A minibinder for a Xanthomonadaceae fatty acyl CoA synthetase

The target is a fatty acyl CoA synthetase from Xanthomonadaceae.

Target sequence: MEQAIEPAVDVPGSVDSPAGADWVLAKIARPAPARTPFLELRGSALLKAPLRVVGEYRREADDALIRQVLSPYTETTTIADGMVRIERDGRAARRFSMSRAPELAALQASFGALLAGDRERLEQHYDLEVEGSRRAWSLHLSPHDPDLAARVSGMTLYGRGAELRCIESTPVDGGVQRSLLAGAVIDAEGVDDPAALQALCHGDAATEGGG

Starting binder sequence: MTEAEEFRELLEKYVAEWSDEKKARYKAVLDKNGYNEDLSAMNYSDAYLLHKYLYFDLLADDDDTELIEFFFEEE

The two are predicted to dock like this:
Amino acid sequence: MEQAIEPAVDVPGSVDSPAGADWVLAKIARPAPARTPFLELRGSALLKAPLRVVGEYRREADDALIRQVLSPYTETTTIADGMVRIERDGRAARRFSMSRAPELAALQASFGALLAGDRERLEQHYDLEVEGSRRAWSLHLSPHDPDLAARVSGMTLYGRGAELRCIESTPVDGGVQRSLLAGAVIDAEGVDDPAALQALCHGDAATEGGG
Amino acid sequence: MTEAEEFRELLEKYVAEWSDEKKARYKAVLDKNGYNEDLSAMNYSDAYLLHKYLYFDLLADDDDTELIEFFFEEE
């Protein structure tokens, strides 16, 4: 029996297998307690130069997310129980309800659901589409709630294996907001060019042309 | 009207009423955080961040209550 000559995948391996949404969500989940470094670069028509913020996301409980900024200033934001608390050196914490910012409520639900690996919660707000292999994947979140879709065009997560490397969020009324995570933050040391940071986010740190 | 547009209009209303000294301090907060003076293209993330910088650097001890409370709840 003779095999047809095709460009064959040498071996169907785990890293070359399609990622699939269930696989991605299971692999990137981080049960509490957890911490993940971040580097956030935000471009805006209002800014003279992109704003670069470095810090750490932490979870101490499954229903709470802590965002700690370490540079260029120090600040701790706690998101829990429908409330946001912000603390800075020498000043009393201030709070606001997530209901004042529906877009933040949806983002908190997305972020928490992602870290918990809770596909059902995530799908309450988004349609999911995964592209790529387990070696290099992207997860696209398209909002289907009319109120959310009026504010957010979508989110894309980029990863390699079990490492979530980057989250891009696209507001309807602005440019892409990009947060590099985990190992991508280390790779971004000394990198200030927005295009280079985008390449690190998408997983193309080398100039390969395969884009 | 978007929430970013509401914040920008409220901020401009307050700025117009502030003393020259407070306007200068306001401009200094914008400069410190890298903002242009023209805020017409403000999106939601800009509004949230600018409000935070203004609160901690300018407004914390003032009586601009509606502006202060735009994103925060009273304690």

Every structure and effect described here rests on computational prediction, not measurement.

In round 1, consider tyrosine in place of the binder's Asn36, which is predicted to improve binding. The asparagine side chain, on a loop, hydrogen bonds to the backbone of target Ala45 and Leu46. Tyrosine gives up those bonds, keeps the backbone pairing with Leu46, and lies against Leu46, Leu47 and Lys48. This largely nonpolar patch seems to suit a broad ring. The variant becomes the parent, the design on which further mutations are made.

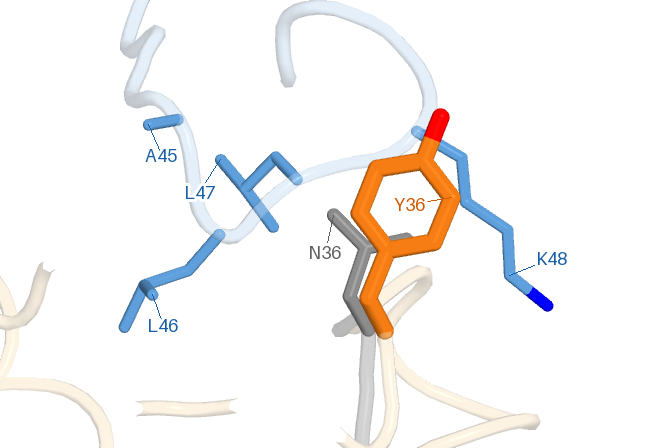
Tyrosine (orange) in place of Asn36 (gray), with target Ala45, Leu46, Leu47 and Lys48 (blue). In every panel, a dashed line is a polar contact in that particular model; a bond that most other predictions lack is treated as absent in the text.

Round 2 puts arginine in place of Tyr55 and methionine in place of Phe71. Against the parent, the pair is predicted to make a far poorer binder. Tyr55, in helix 3, rests on target Arg94, while the loop residue Phe71 grazes target Phe96. The variant cannot be placed reliably on the target. Repulsion between two arginines is a plausible cause, though the mutations are not separated.

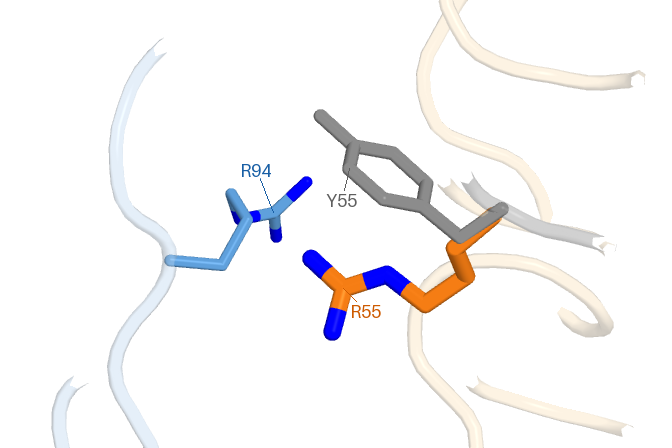
Arginine in place of Tyr55, laid onto the parent's pose beside target Arg94.

Round 3 has tyrosine in place of Gly34 and aspartate in place of Phe56. Relative to the parent, they greatly weaken the modelled association. The loop residue Gly34 pairs its backbone with that of target Lys48, and Phe56 in helix 3 nestles against target Ile86, Arg88 and Arg91. No dependable complex emerges. Losing the phenyl ring could be responsible, as could losing glycine's backbone freedom.

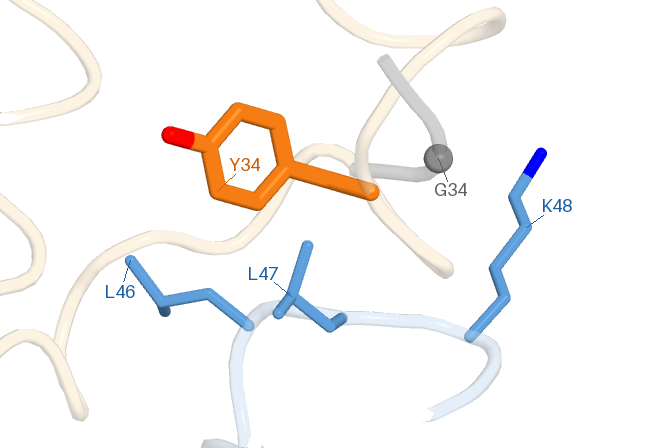
Tyrosine in place of Gly34, laid onto the parent's pose near target Leu46, Leu47 and Lys48.

For round 4, consider aspartate in place of Tyr44 and glutamate in place of Asp61, which together are expected to worsen binding sharply. Tyr44 in helix 3 only brushes target Ala101, Glu103 and Asp173, and the loop residue Asp61 forms a salt bridge with target Arg91. The new arrangement is uncertain, but a carboxylate at position 44 might be repelled by the two target acids.

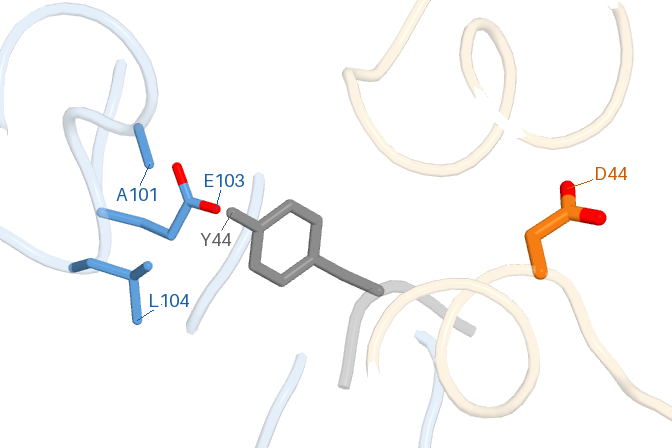
Aspartate in place of Tyr44, laid onto the parent's pose near target Ala101, Glu103 and Leu104.

Against the parent, tyrosine in place of Asp57 in round 5 is predicted to give a poorer binder. The aspartate, in helix 3, hardly reaches target Arg88, whereas tyrosine meets target Tyr73 and hydrogen bonds to the backbone of target Pro72. Contacts also appear with target Arg100 and Pro102. However, binder Asp31, Lys52 and Tyr53 lose interactions with target Lys48, Ile86 and Tyr73, respectively, so the added ring may cost more elsewhere than it gains locally.

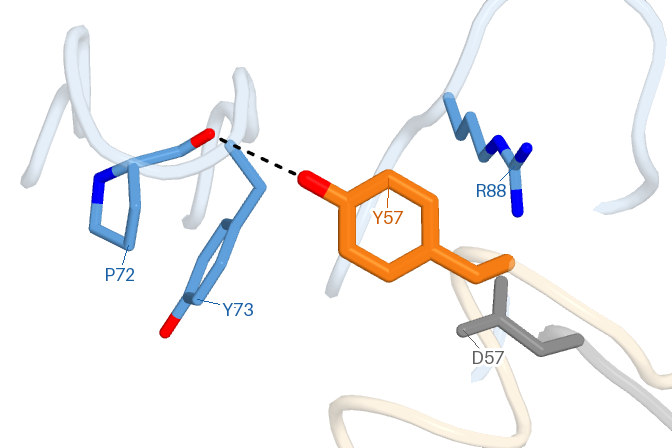
Tyrosine in place of Asp57, with target Pro72, Tyr73 and Arg88.

Round 6 brings glutamine in place of Asp31 and leucine in place of Tyr36. Relative to the parent, the computed association is much weaker. Glutamine removes the charge with which Asp31, in helix 2, pairs with target Lys48, and leucine lacks the flat ring that spans target Leu46 to Lys48. Both could loosen the hold on the same target loop, but there is no trustworthy structure to confirm it.

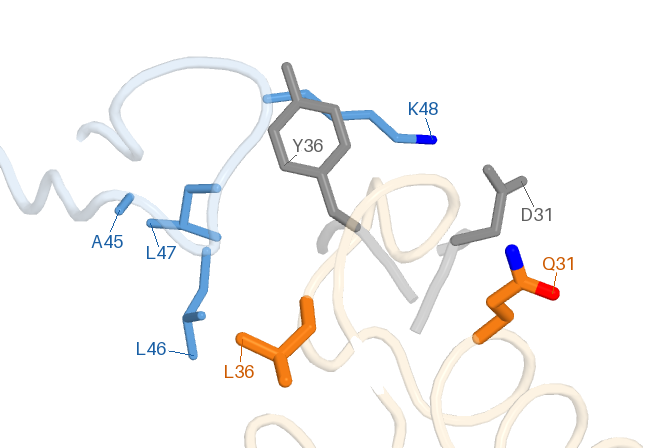
Leucine in place of Tyr36 and glutamine in place of Asp31, laid onto the parent's pose along target Ala45 to Lys48.

In round 7, consider leucine in place of Ala41 and asparagine in place of Asp61, two loop mutations predicted to worsen binding greatly. Ala41 makes only glancing contact with target Ala45 and Leu46, while Asp61 pairs with target Arg91. The variant finds no convincing position. Leucine may be too bulky, or the neutral amide may be a poor substitute for a salt bridge.

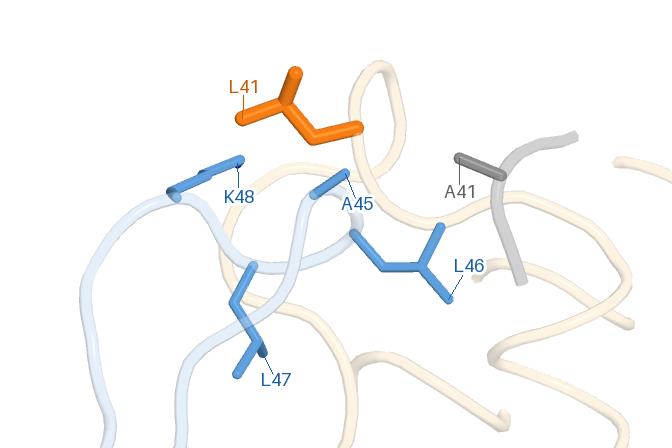
Leucine in place of Ala41, laid onto the parent's pose along target Ala45 to Lys48.

Round 8 puts glycine in place of Lys52 and lysine in place of Asp57, both in helix 3. Against the parent, a far poorer binder is expected. Lys52 forms a salt bridge with target Glu75 and leans on target Ile86, and glycine can do neither. Glycine also tends to destabilize helices, while Lys57 would bring positive charge near target Arg88. With no reliable complex, these remain possibilities.

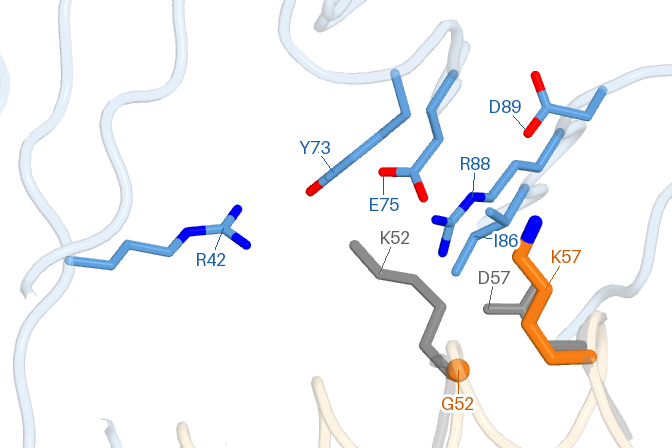
Glycine in place of Lys52 and lysine in place of Asp57, laid onto the parent's pose near target Glu75, Ile86 and Arg88.

Round 9 has glutamine in place of Asp57 and tyrosine in place of Glu69. Relative to the parent, they leave the predicted association about the same. Position 57 still only skims target Arg88. The loop residue Glu69 gives up a salt bridge to target Arg94, and tyrosine finds no lasting partner, which suggests that this bridge matters little. The parent is retained.

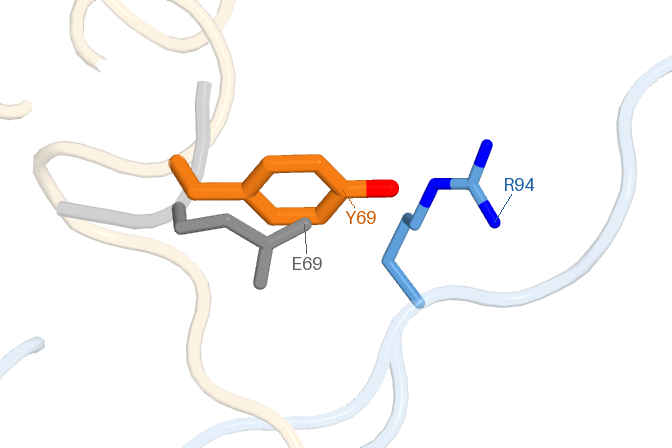
Tyrosine in place of Glu69, with target Arg94.

For round 10, consider tyrosine in place of Asn33 and isoleucine in place of the binder's Glu75, which are predicted to improve binding. Asn33 in helix 2 scarcely meets target Leu47, but tyrosine lies against target Tyr73 and hydrogen bonds to target Arg88. Neither residue at binder position 75 holds a steady contact, making Tyr33 the likelier contributor. The gain comes despite loss of the salt bridge from Asp31 to target Lys48. Both mutations enter the parent.

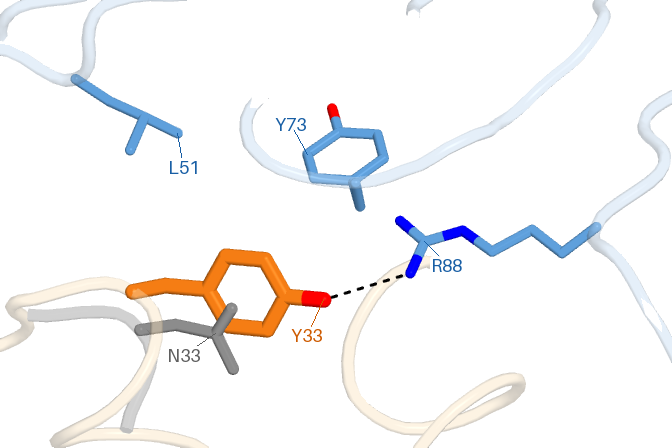
Tyrosine in place of Asn33, with target Leu51, Tyr73 and Arg88.

Against this parent, lysine in place of Phe70 in round 11 is predicted to make a far poorer binder. Phe70, on a loop, hydrogen bonds through its backbone to target Arg100. Lysine could in principle do the same, so that contact does not explain why the variant has no credible placement. A positive charge near Arg100 may be unfavorable, or the ring may help shape the loop.

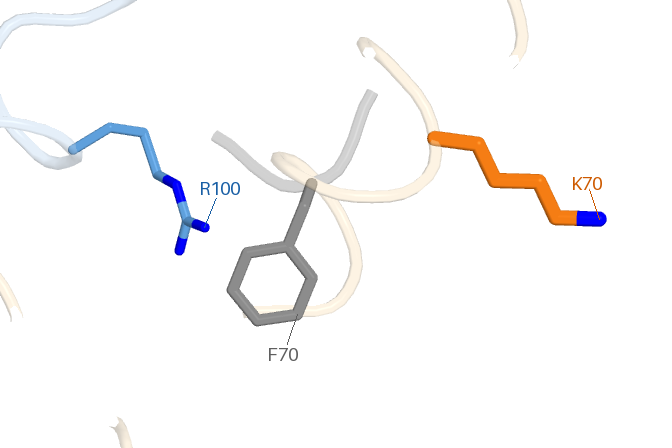
Lysine in place of Phe70, laid onto the parent's pose beside target Arg100.

Round 12 brings threonine in place of Asn43 and asparagine in place of Glu69, both in loops. Relative to the parent, they strengthen the modelled association. Threonine stays against target Asp173 but loses the hydrogen bond to its backbone. Glu69 has no stable contact in this parent, whereas Asn69 hydrogen bonds to target Arg94. That bond may help, although neither mutation is tested alone. Both are carried forward.

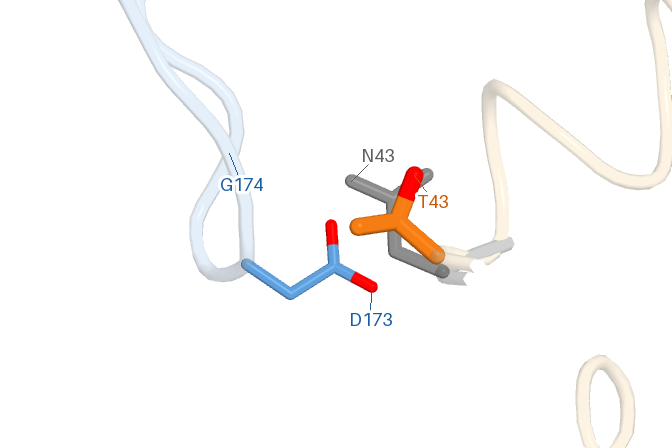
Threonine in place of Asn43, with target Asp173 and Gly174.

In round 13, consider histidine in place of Phe56 and tryptophan in place of Phe71, which are expected to worsen binding severely. Histidine trades the phenyl ring's packing against target Ile86, Glu87 and Arg91 for contact with target Tyr73 and hydrogen bonds to target Glu75 and Arg88. Binder Tyr33 loses its bond to Arg88, and binder Lys52 leaves Ile86. Tryptophan preserves the contact that Phe71 now makes with target Arg100 and adds a hydrogen bond. Suspicion therefore falls on position 56, where polar bonds may not repay lost nonpolar packing.

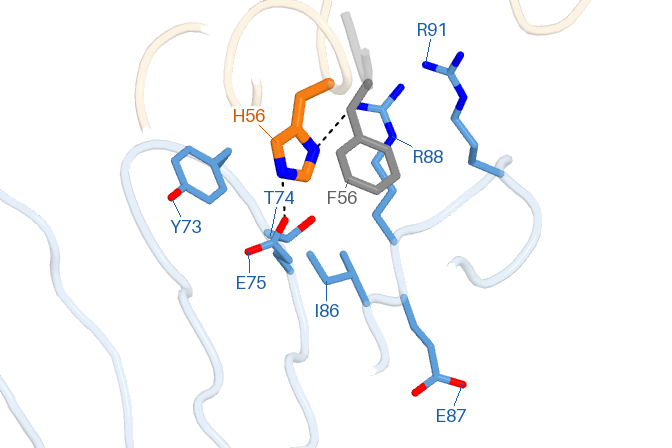
Histidine in place of Phe56, with target Tyr73, Glu75, Ile86, Glu87, Arg88 and Arg91.

Round 14 puts arginine in place of both Lys52 and Phe71. Against the parent, the prediction is a poorer binder. Arg52 keeps the salt bridge to target Glu75 and adds one to target Glu103, but approaches the like charge of target Arg42. Position 71 shifts from target Arg100 to Arg95, while binder Phe70 loses its bond to Arg100 and binder Phe72 comes away from target Arg94. Either disturbance could outweigh the added bridge.

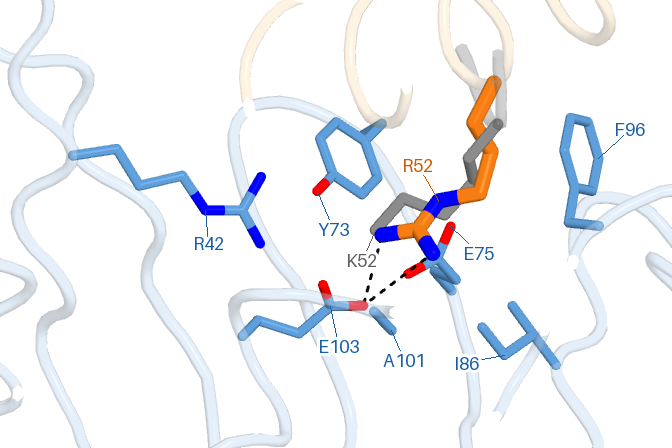
Arginine in place of Lys52, with target Arg42, Glu75, Ile86, Phe96 and Glu103.

Round 15 has phenylalanine in place of Tyr48 and glutamate in place of Ile75. Relative to the parent, the computed association is essentially unaltered. Either ring at position 48, in helix 3, sits against target Phe96 and Ala101, so the hydroxyl appears dispensable. The restored glutamate makes no lasting contact, supporting the inference that Tyr33 accounts for round 10. Neither mutation is kept.

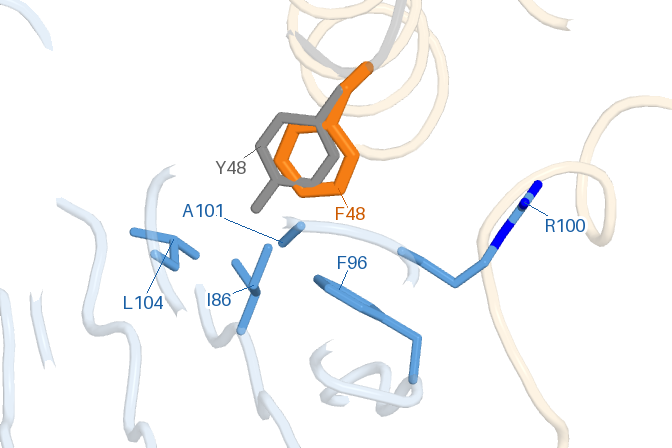
Phenylalanine in place of Tyr48, with target Phe96, Ala101 and their neighbors.

In round 16, consider valine in place of Phe71, which is predicted to worsen binding. Phenylalanine lies against target Arg100, while the shorter valine touches target Phe96 instead. An aromatic face can interact favorably with arginine, and this single mutation suggests that a small nonpolar group is not enough here.

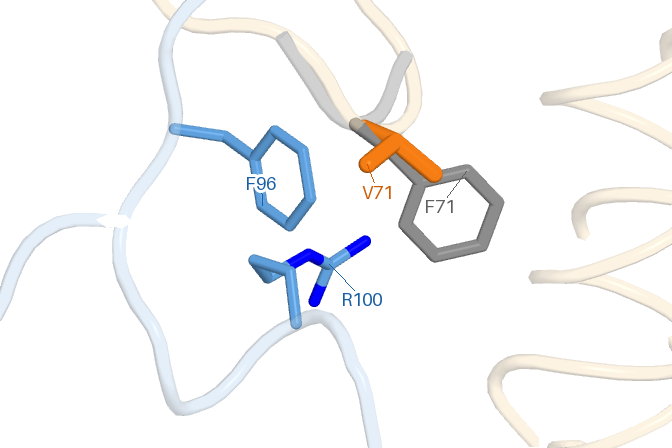
Valine in place of Phe71, with target Phe96 and Arg100.

The best design overall is that of round 12, which carries Tyr33, Tyr36, Thr43, Asn69 and Ile75. It is predicted to bind far better than the starting design, and its interface is modelled with confidence.

Final binder sequence: MTEAEEFRELLEKYVAEWSDEKKARYKAVLDKYGYYEDLSAMTYSDAYLLHKYLYFDLLADDDDTELINFFFEEI

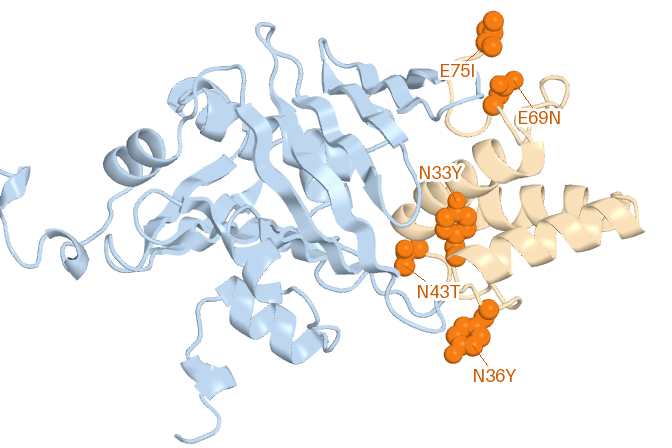
The final complex, with the target pale blue, the binder pale orange and side chains that differ from the start as orange spheres.

For this target, the predictions favor aromatic side chains laid against nonpolar patches and arginines. Single mutations support binder Tyr36 along target Leu46 to Lys48, and binder Phe70 and Phe71 beside target Arg100. Paired mutations point less directly to Tyr33 at target Tyr73 and Arg88, Tyr55 at target Arg94, and Phe56 at target Ile86. Either tyrosine or phenylalanine serves at binder position 48, and binder position 75 seems to matter little.

Around these rings, the favored design keeps Gly34 paired with the target backbone, Lys52 bridged to target Glu75, Asp61 bridged to target Arg91, and Asn69 hydrogen bonded to target Arg94. The predictions disfavor lysine at binder position 70, valine at 71 and tyrosine at 57. With less certainty, they also argue against other new positive charges near the target's arginines, an acid at binder position 44, and polar replacements for Phe56, even those that add hydrogen bonds.